The target is a gamma-glutamylcyclotransferase AIG2-like domain-containing protein from Bacteroidota.

Target sequence: MLRSRLEKRVGTVDDLGNAMLSGHKIFFNKISSTDGTGKANIISYEEENVMGVVYSLTAEQIDILDKSEGGYNRITILVMLNNNLVEMETYIAKANRINNELLPTKEYRQYLIDGASEHVFPQDYIEMFNTHETSD

Starting minibinder: EELYKYRYQTPEGEWRSIFFGVEKEEDGYVLKIQYIDPKKNGEYEPKIIRARTRDELLREAREFFREIGFSEEDVEAALRIITEDLDRQ

A model of the two together, with the target as the first chain:
């Protein structure tokens, strides 16, 4: 998630750096309650990895974020962060909110591209988002 | 720390992968495993095994690998990977 968007929701956070989640892929298959378009979701997927950013949040900040992440469950996973496997929490779409025919808006896709760019993700990874079809 | 992927076939015939890393610490060893629980639907979960000795670590790992459906051949292969990684540390 783009740091500025996160901080608007929960306040100042610590950016702990880039991480890789093995055996997963990003889809835009979680239905938005606002406009019905596709939002980001992480799905188990052999031979693929998800790149992301780890932020350190207080318990109060997590409570706020939980309330704003309707339609998702918070789960624990292992990610590679600074050459270490560490336990992290992420949000996974509830099964009844998944629709694989959805597309993201250009604005939403751009938030992911901006977040990946500000953390200097590989260009091949960022280009995957640039080429993803949008609803608009 | 190196991340290993190990692909295996469950007793029911389903192919699965796990991901794991092992590290020496000052007071022992830690093995971290990302796996899919055979009794749950499709999501990876963490398992952390800590032990003071290598023998304890391998014994607990063997038990866990059997629990998630490894064949004895797969158990021994995964333990070899763990042992060889620890030897390089």
């Amino acid at each position: 998630m783009l740091r500025s968007r996160l901080e608007k929701r929960v306040g100042t956070v610590d950016d702990l750096g880039n991480a890789m989640l093995s055996g997963h892929k990003i889809f835009f298959n979680k239905i938005s309650s606002t406009d019905g378009t596709g939002k980001a979701n992480i799905i188990s997927y052999e031979e693929e990895n998800v790149m992301g950013v780890v932020y350190s949040l207080t318990a109060e900040q997590i409570d706020i974020l939980d309330k704003s992440e309707g339609g998702y469950n918070r789960i624990t996973i292992l990610v590679m962060l600074n050459n270490n496997l560490v336990e992290m929490e992420t949000y996974i779409a509830k099964a009844n909110r998944i629709n694989n025919e959805l597309l993201p808006t250009k604005e939403y896709r751009q938030y992911l591209i901006d977040g990946a760019s500000e953390h200097v993700f590989p260009q091949d990874y960022i280009e995957m988002f640039n080429t993803h079809e949008t609803s608009d | 720390e190196e991340l290993y992927k190990y692909r295996y076939q469950t007793p029911e015939g389903e192919w699965r992968s796990i991901f794991f890393g092992v590290e020496k610490e000052e007071d022992g060893y830690v093995l971290k495993i990302q796996y899919i629980d055979p009794k749950k639907n499709g999501e990876y979960e963490p398992k952390i095994i800590r032990a003071r000795t290598r023998d304890e670590l391998l014994r607990e790992a063997r038990e866990f690998f059997r629990e998630i459906g490894f064949s004895e051949e797969d158990v021994e292969a995964a333990l070899r990977i763990i042992t060889e990684d620890l030897d390089r540390q």

All structures and effects described here come from computation, and none has been measured in an experiment.

The first trial is p.Lys32Met, in the binder's third strand. Lys32 rests against the target's Leu78 and Leu85 and hydrogen-bonds to the Leu85 backbone. For this variant, the predicted strength of binding shrinks sharply, so the starting design stays. No reliable bound arrangement emerges. Methionine is similarly long but has no amino group, which suggests that the polar tip matters.

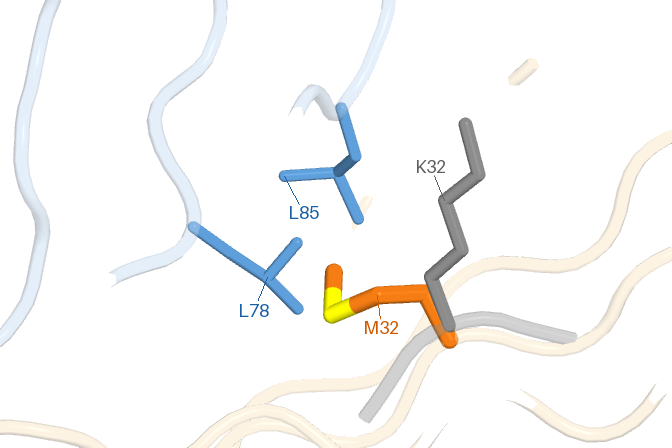
The p.Lys32Met variant, overlaid on the earlier pose near target Leu78 and Leu85, with the old side chain gray, the new one orange and target residues blue. The close-ups each come from a single predicted structure, whose polar contacts are dashed; the discussion ignores those that don't recur across predictions.

Next comes p.Lys5Ala, in the first strand, where the binder's lysine forms salt bridges with Glu46 and Glu47 on a target loop. The variant behaves in the model as a severely compromised binder and is dropped. Its placement is uncertain, but alanine has neither the reach nor the charge to pair with those glutamates, a likely cause of the loss.

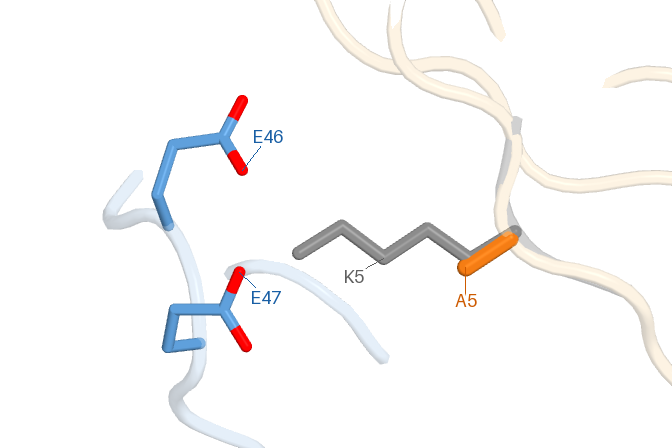
The p.Lys5Ala variant, overlaid on the earlier pose near target Glu46 and Glu47.

The mutation p.Glu1Gln changes the binder's first residue, which makes a backbone-to-backbone hydrogen bond with the target's Asn83 and also bonds to the Leu85 backbone. Predicted affinity improves greatly, and this becomes the best design so far. Gln1 keeps those bonds and adds one from its own backbone to Asn83. Replacing an acid with a neutral amide may also ease the approach to backbone carbonyls on an acidic target.

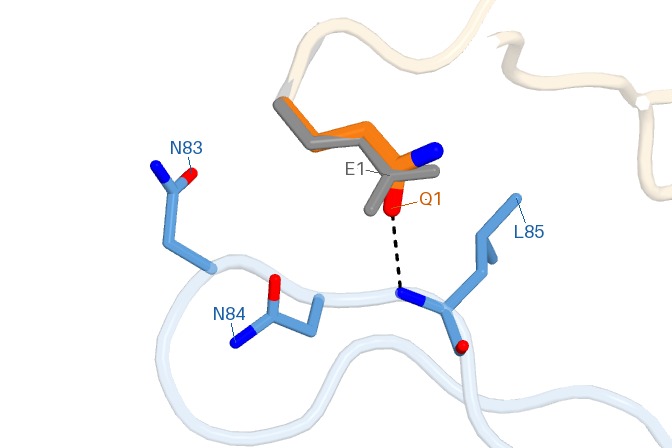
Close-up of p.Glu1Gln with target Asn83, Asn84 and Leu85.

With Gln1 in place, p.Arg16Tyr alters a second-strand arginine that only grazes the target's Glu46. This variant is thought to be far less able to bind, and is set aside. The model cannot place it with confidence. So faint a contact hardly explains the loss, though a positive charge near the acidic loop could help from a distance.

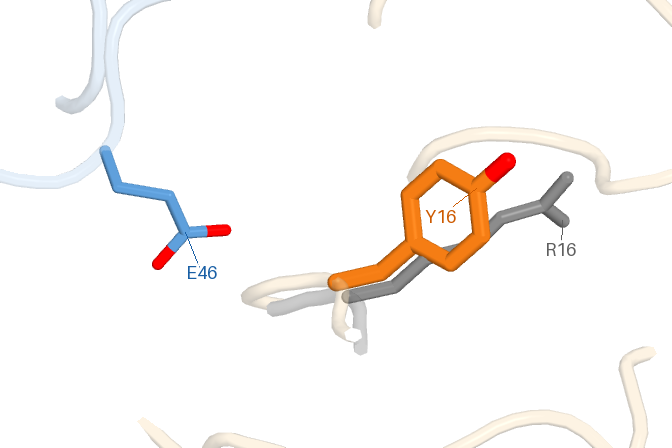
The p.Arg16Tyr variant, overlaid on the earlier pose near target Glu46.

At the same position on the fringe of the target's Glu46, p.Arg16Gln substitutes a flexible, polar side chain. Computed binding strength falls steeply, and Arg16 stays. Again there is no dependable pose. An aromatic ring and an amide both remove the positive charge, which fits an electrostatic role without proving one.

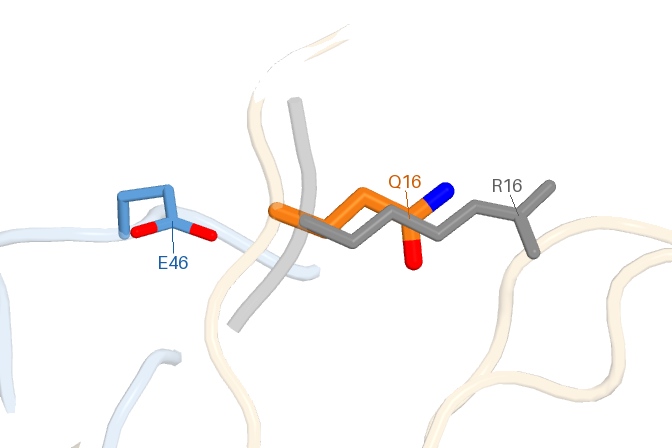
The p.Arg16Gln variant, overlaid on the earlier pose near target Glu46.

Further along that strand, p.Phe19Ser replaces a ring that lies against the target's Ser22 and Gly23. The variant is modelled as a much poorer binder and is not kept. It has no well-defined position on the target. Glycine leaves the backbone exposed for a flat ring to cover, and a small, polar serine probably cannot do that job.

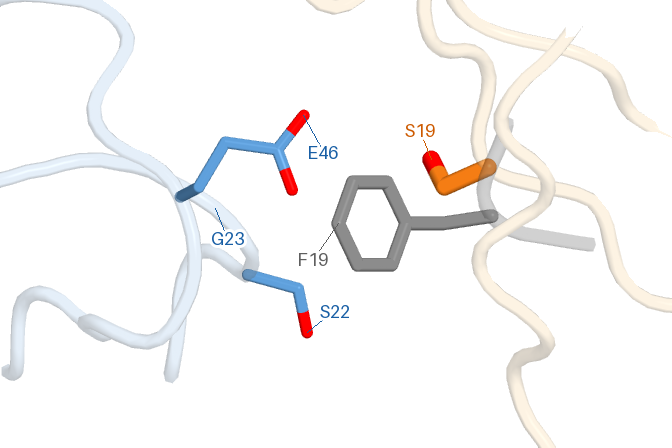
Close-up of p.Phe19Ser with target Ser22, Gly23 and Glu46.

The mutation p.Lys5His revisits the binder's Lys5, which in the best design so far hydrogen-bonds to the target's Glu46 backbone and forms a salt bridge with Glu47. Expected affinity worsens greatly, so lysine remains. The complex is too uncertain to show new contacts. Histidine is shorter and mostly uncharged at neutral pH, so this result, like the alanine one, points to a need for a long, positive side chain.

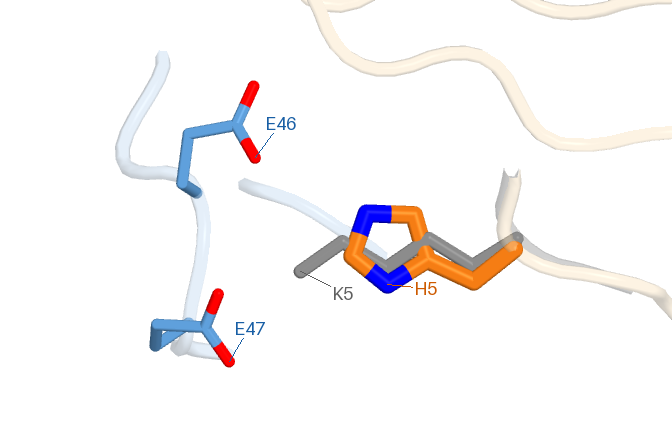
The p.Lys5His variant, overlaid on the earlier pose near target Glu46 and Glu47.

In the third strand, p.Gln34Phe replaces a glutamine that touches the target's Ile77 and Leu78 and hydrogen-bonds to the Leu78 backbone. The change is predicted to leave the binder far less able to bind, and is discarded. No convincing pose results. Although the neighbors are hydrophobic, phenylalanine cannot supply the side-chain hydrogen bond and may be too bulky.

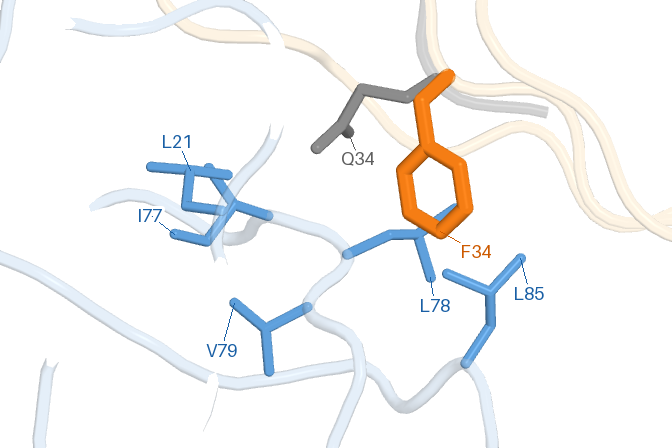
The p.Gln34Phe variant, overlaid on the earlier pose near target Leu21, Ile77, Leu78, Val79 and Leu85.

The next trial, p.Glu43Ile, is in a binder loop, where Glu43 just brushes the target's Ser44 and Ile92. Modelled binding weakens dramatically, and the glutamate stays. The variant's position is unresolved, and those light contacts do not account for the outcome. A branched, hydrophobic residue may simply suit this loop poorly.

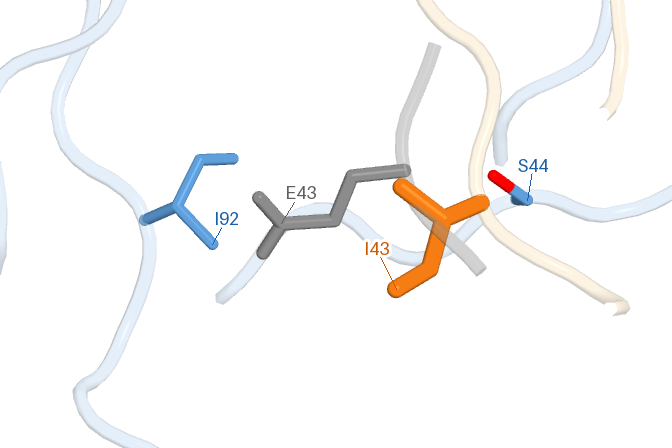
Close-up of p.Glu43Ile with target Ser44 and Ile92.

In the fourth strand, p.Ile48Met changes a residue that leans on the target's Glu87. The variant comes out of the calculation as a badly compromised binder and goes no further. Without a trustworthy pose the reason is speculative, but isoleucine's branched shape favors strands and offers a firmer surface than flexible methionine.

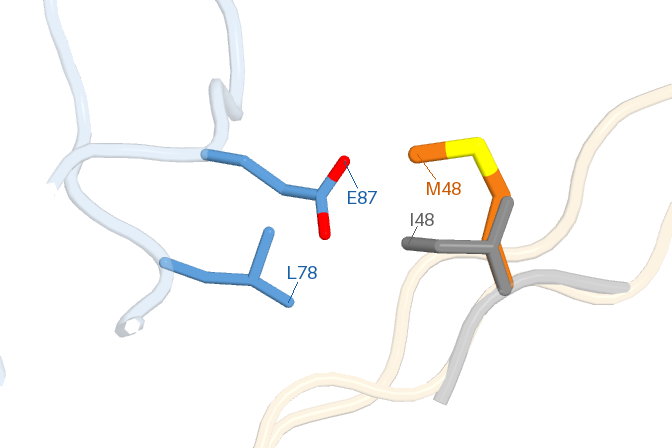
The p.Ile48Met variant, overlaid on the earlier pose near target Leu78 and Glu87.

Back in the binder's loop, p.Gly42Leu adds a side chain to a residue whose backbone hydrogen-bonds to the target's Ser44. Computed affinity is much worse, so Gly42 is retained. The model finds no clear way to seat the variant. Glycine can adopt backbone angles that leucine cannot, and the added bulk may also crowd the target.

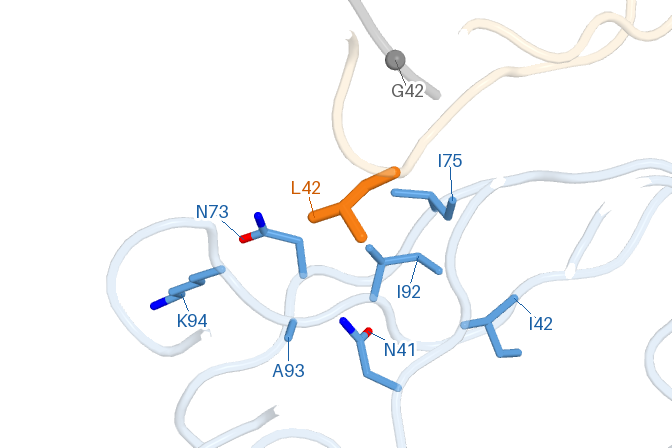
The p.Gly42Leu variant, overlaid on the earlier pose near target Asn41, Ile42, Asn73, Ile75, Ile92, Ala93 and Lys94.

The mutation p.Glu45Thr falls in the fourth strand, where Glu45 makes only glancing contact with the target's Thr76. The variant is expected to bind about as well as the best design so far, which stays unchanged. Thr45 has no consistent contact with the target, while the binder's Ser17 now nestles against the target's Glu46. Position 45 seems to contribute little directly.

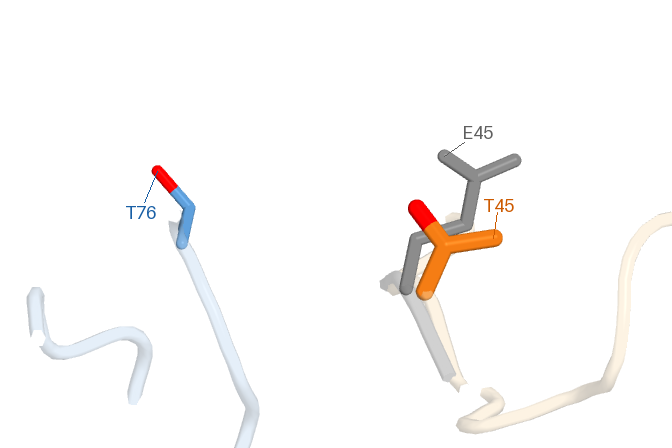
Close-up of p.Glu45Thr with target Thr76.

Near the binder's N-terminus, p.Leu3Val shortens a loop residue that sits against the target's Met80 and Leu85. The predicted strength of binding declines, and leucine is kept. Val3 touches the same residues, and the binder's Ser17 again settles against the target's Glu46. The contacts alone do not explain the decline, though valine may fill the hydrophobic patch less fully.

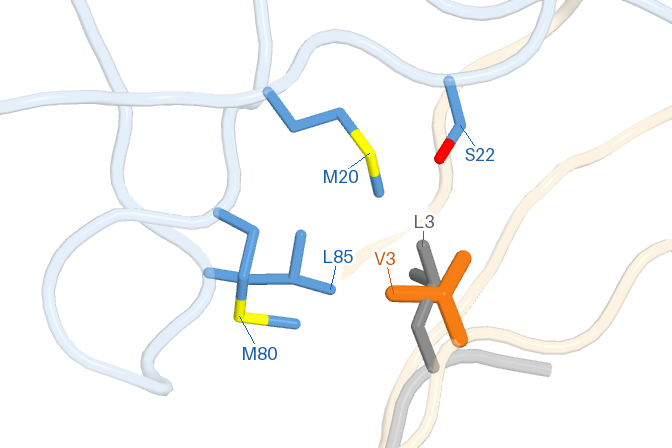
Close-up of p.Leu3Val with target Met20, Ser22, Met80 and Leu85.

With p.Leu3Tyr, the same leucine beside the target's Met80 and Leu85 gives way to a larger, aromatic residue. This variant behaves as a weaker binder in the model and is passed over. Tyr3 also reaches both partners. Since a smaller and a larger side chain each do worse, leucine's particular size and shape probably fit best.

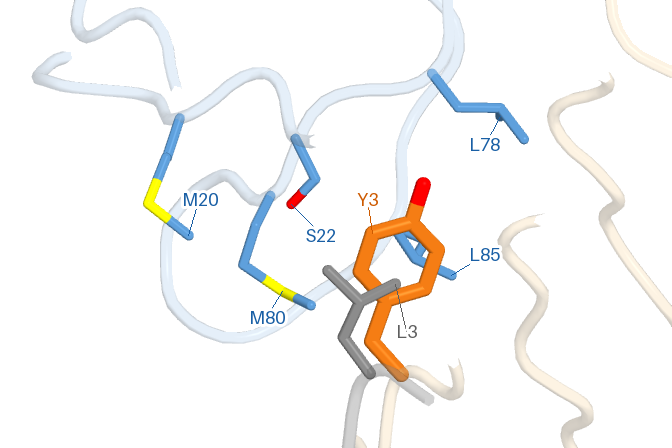
Close-up of p.Leu3Tyr with target Met20, Ser22, Leu78, Met80 and Leu85.

The mutation p.Lys32Met now returns in the design carrying Gln1, where Lys32 still lies along the target's Leu78 and Leu85 and bonds to the Leu85 backbone. Predicted affinity drops a long way, and Lys32 stays. This time the contacts can be read: Met32 keeps touching both leucines but loses the hydrogen bond. That supports the idea that hydrophobic contact alone is not enough here.

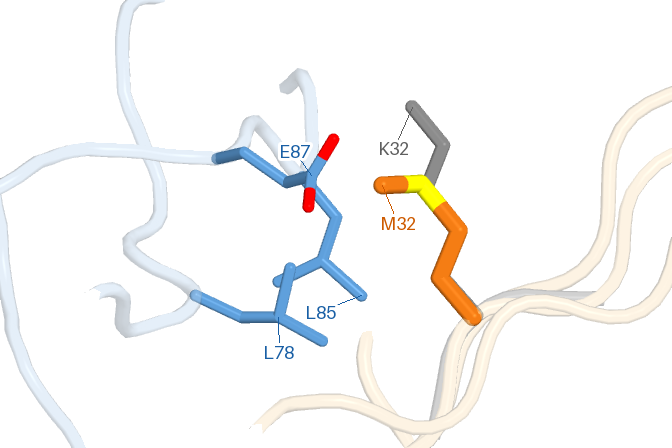
Close-up of p.Lys32Met with target Leu78, Leu85 and Glu87.

In the second strand, p.Phe20Leu replaces a ring that scarcely reaches the target's Leu85. The mutation is thought to leave the binder much less able to bind, and is not carried forward. No credible complex emerges, and the interface contacts offer little explanation. Phe20 may instead support the binder's own fold.

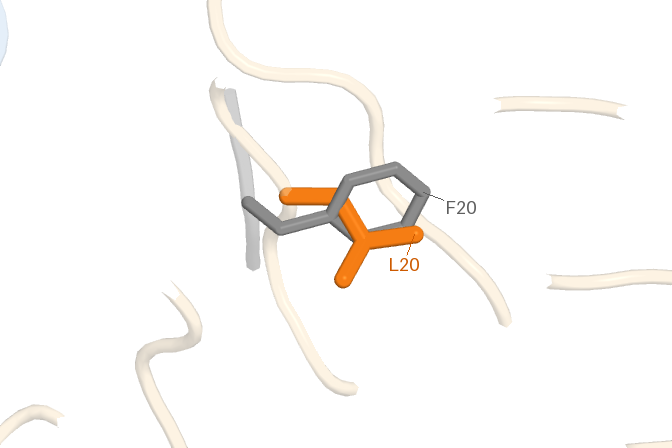
The p.Phe20Leu variant, overlaid on the earlier pose, with no target residue close enough to be drawn.

The trial of p.Tyr44Gln concerns a binder loop tyrosine that presses against the target's His24 and Ser44. Computed binding strength shrinks markedly, so the tyrosine remains. The variant cannot be positioned reliably. Glutamine can still form hydrogen bonds, which suggests that the broad face of the ring is what this surface needs.

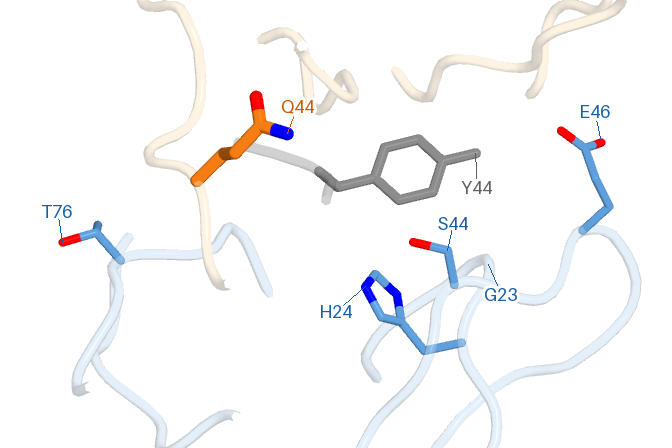
The p.Tyr44Gln variant, overlaid on the earlier pose near target Gly23, His24, Ser44, Glu46 and Thr76.

In the fourth strand, p.Pro46Val replaces a proline in contact with the target's Thr76 and Leu78. The variant is modelled as an improved binder and becomes the best design so far. Val46 sits against Thr76 and Ile77. Elsewhere, the binder's Lys32 gains contact and a salt bridge with the target's Glu87, and its Ser17 rests against the target's Glu46, while its Gln34 lets go of Leu78, hydrogen bond included. Valine suits a strand better than proline does, and may let the sheet settle into a more favorable position.

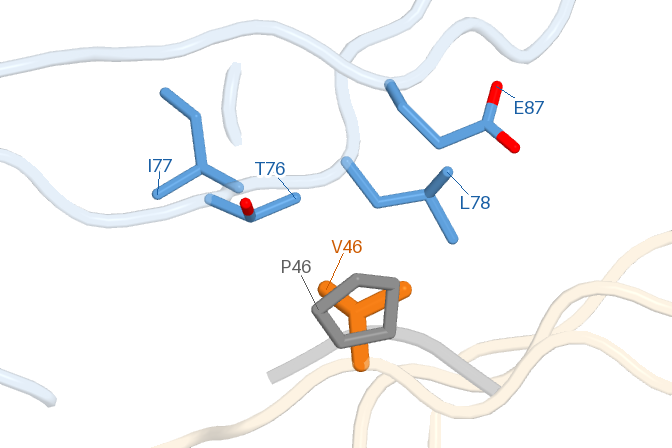
Close-up of p.Pro46Val with target Thr76, Ile77, Leu78 and Glu87.

From that design, p.Val46Ile adds a carbon to the side chain touching the target's Thr76 and Ile77. Expected affinity worsens sharply, and valine stays. Ile46 keeps those partners and also reaches Leu78, but the binder's Lys32 no longer lies snugly against the target's Glu87. The extra bulk may nudge the sheet out of place, so touching more residues need not mean a better fit.

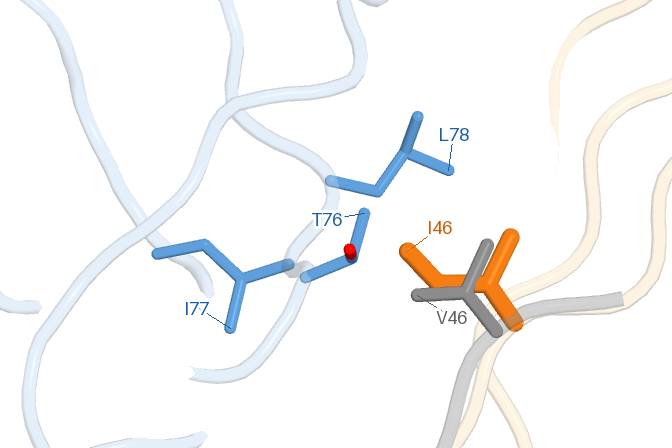
Close-up of p.Val46Ile with target Thr76, Ile77 and Leu78.

The best design overall carries p.Glu1Gln and p.Pro46Val. It is predicted to bind far better than the starting design, and its interface is modelled with confidence.

Final sequence: QELYKYRYQTPEGEWRSIFFGVEKEEDGYVLKIQYIDPKKNGEYEVKIIRARTRDELLREAREFFREIGFSEEDVEAALRIITEDLDRQ

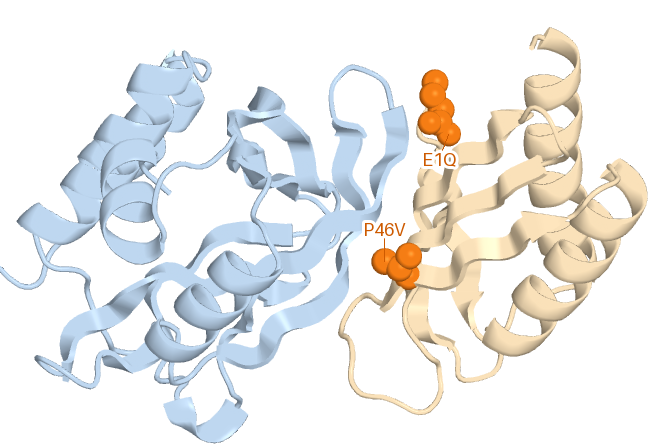
The final complex, with the target pale blue, the binder pale orange and the side chains that differ from the start as orange spheres.

The predictions favor a binder that combines hydrogen bonds with closely fitted side chains along the target's strands. At binder position 1, neutral glutamine is preferred to glutamate beside the target's Asn83 and Leu85. Leu3 covers Leu85, and Lys32 lies across the target's Leu78 and Leu85 while bonding to the Leu85 backbone and pairing with Glu87. Compact Val46 suits the target's Thr76 and Ile77, and branched Ile48 suits its Glu87. Position 34 favors glutamine over phenylalanine, and in the final model it bonds to the target's Ser22 backbone.

At the target's acidic loop, the predictions favor long, positive side chains. The binder's Lys5 pairs with Glu47 and its untested Arg7 with Glu46, with Arg16 worth keeping nearby. The target's Ser22, Gly23, His24 and Ser44 are best covered by the binder's aromatic Phe19 and Tyr44, while its Glu43 hydrogen-bonds to Ser44.

The changes to avoid, according to these models, are removing the positive charges at binder positions 5, 16 and 32, giving up the rings at 19, 20 and 44, adding bulk at Gly42 or Val46, resizing Leu3 and making Glu43 hydrophobic. Light contact is no guarantee that a position is free to change: of the peripheral residues tried, only Glu45 accepts a substitution without a predicted cost.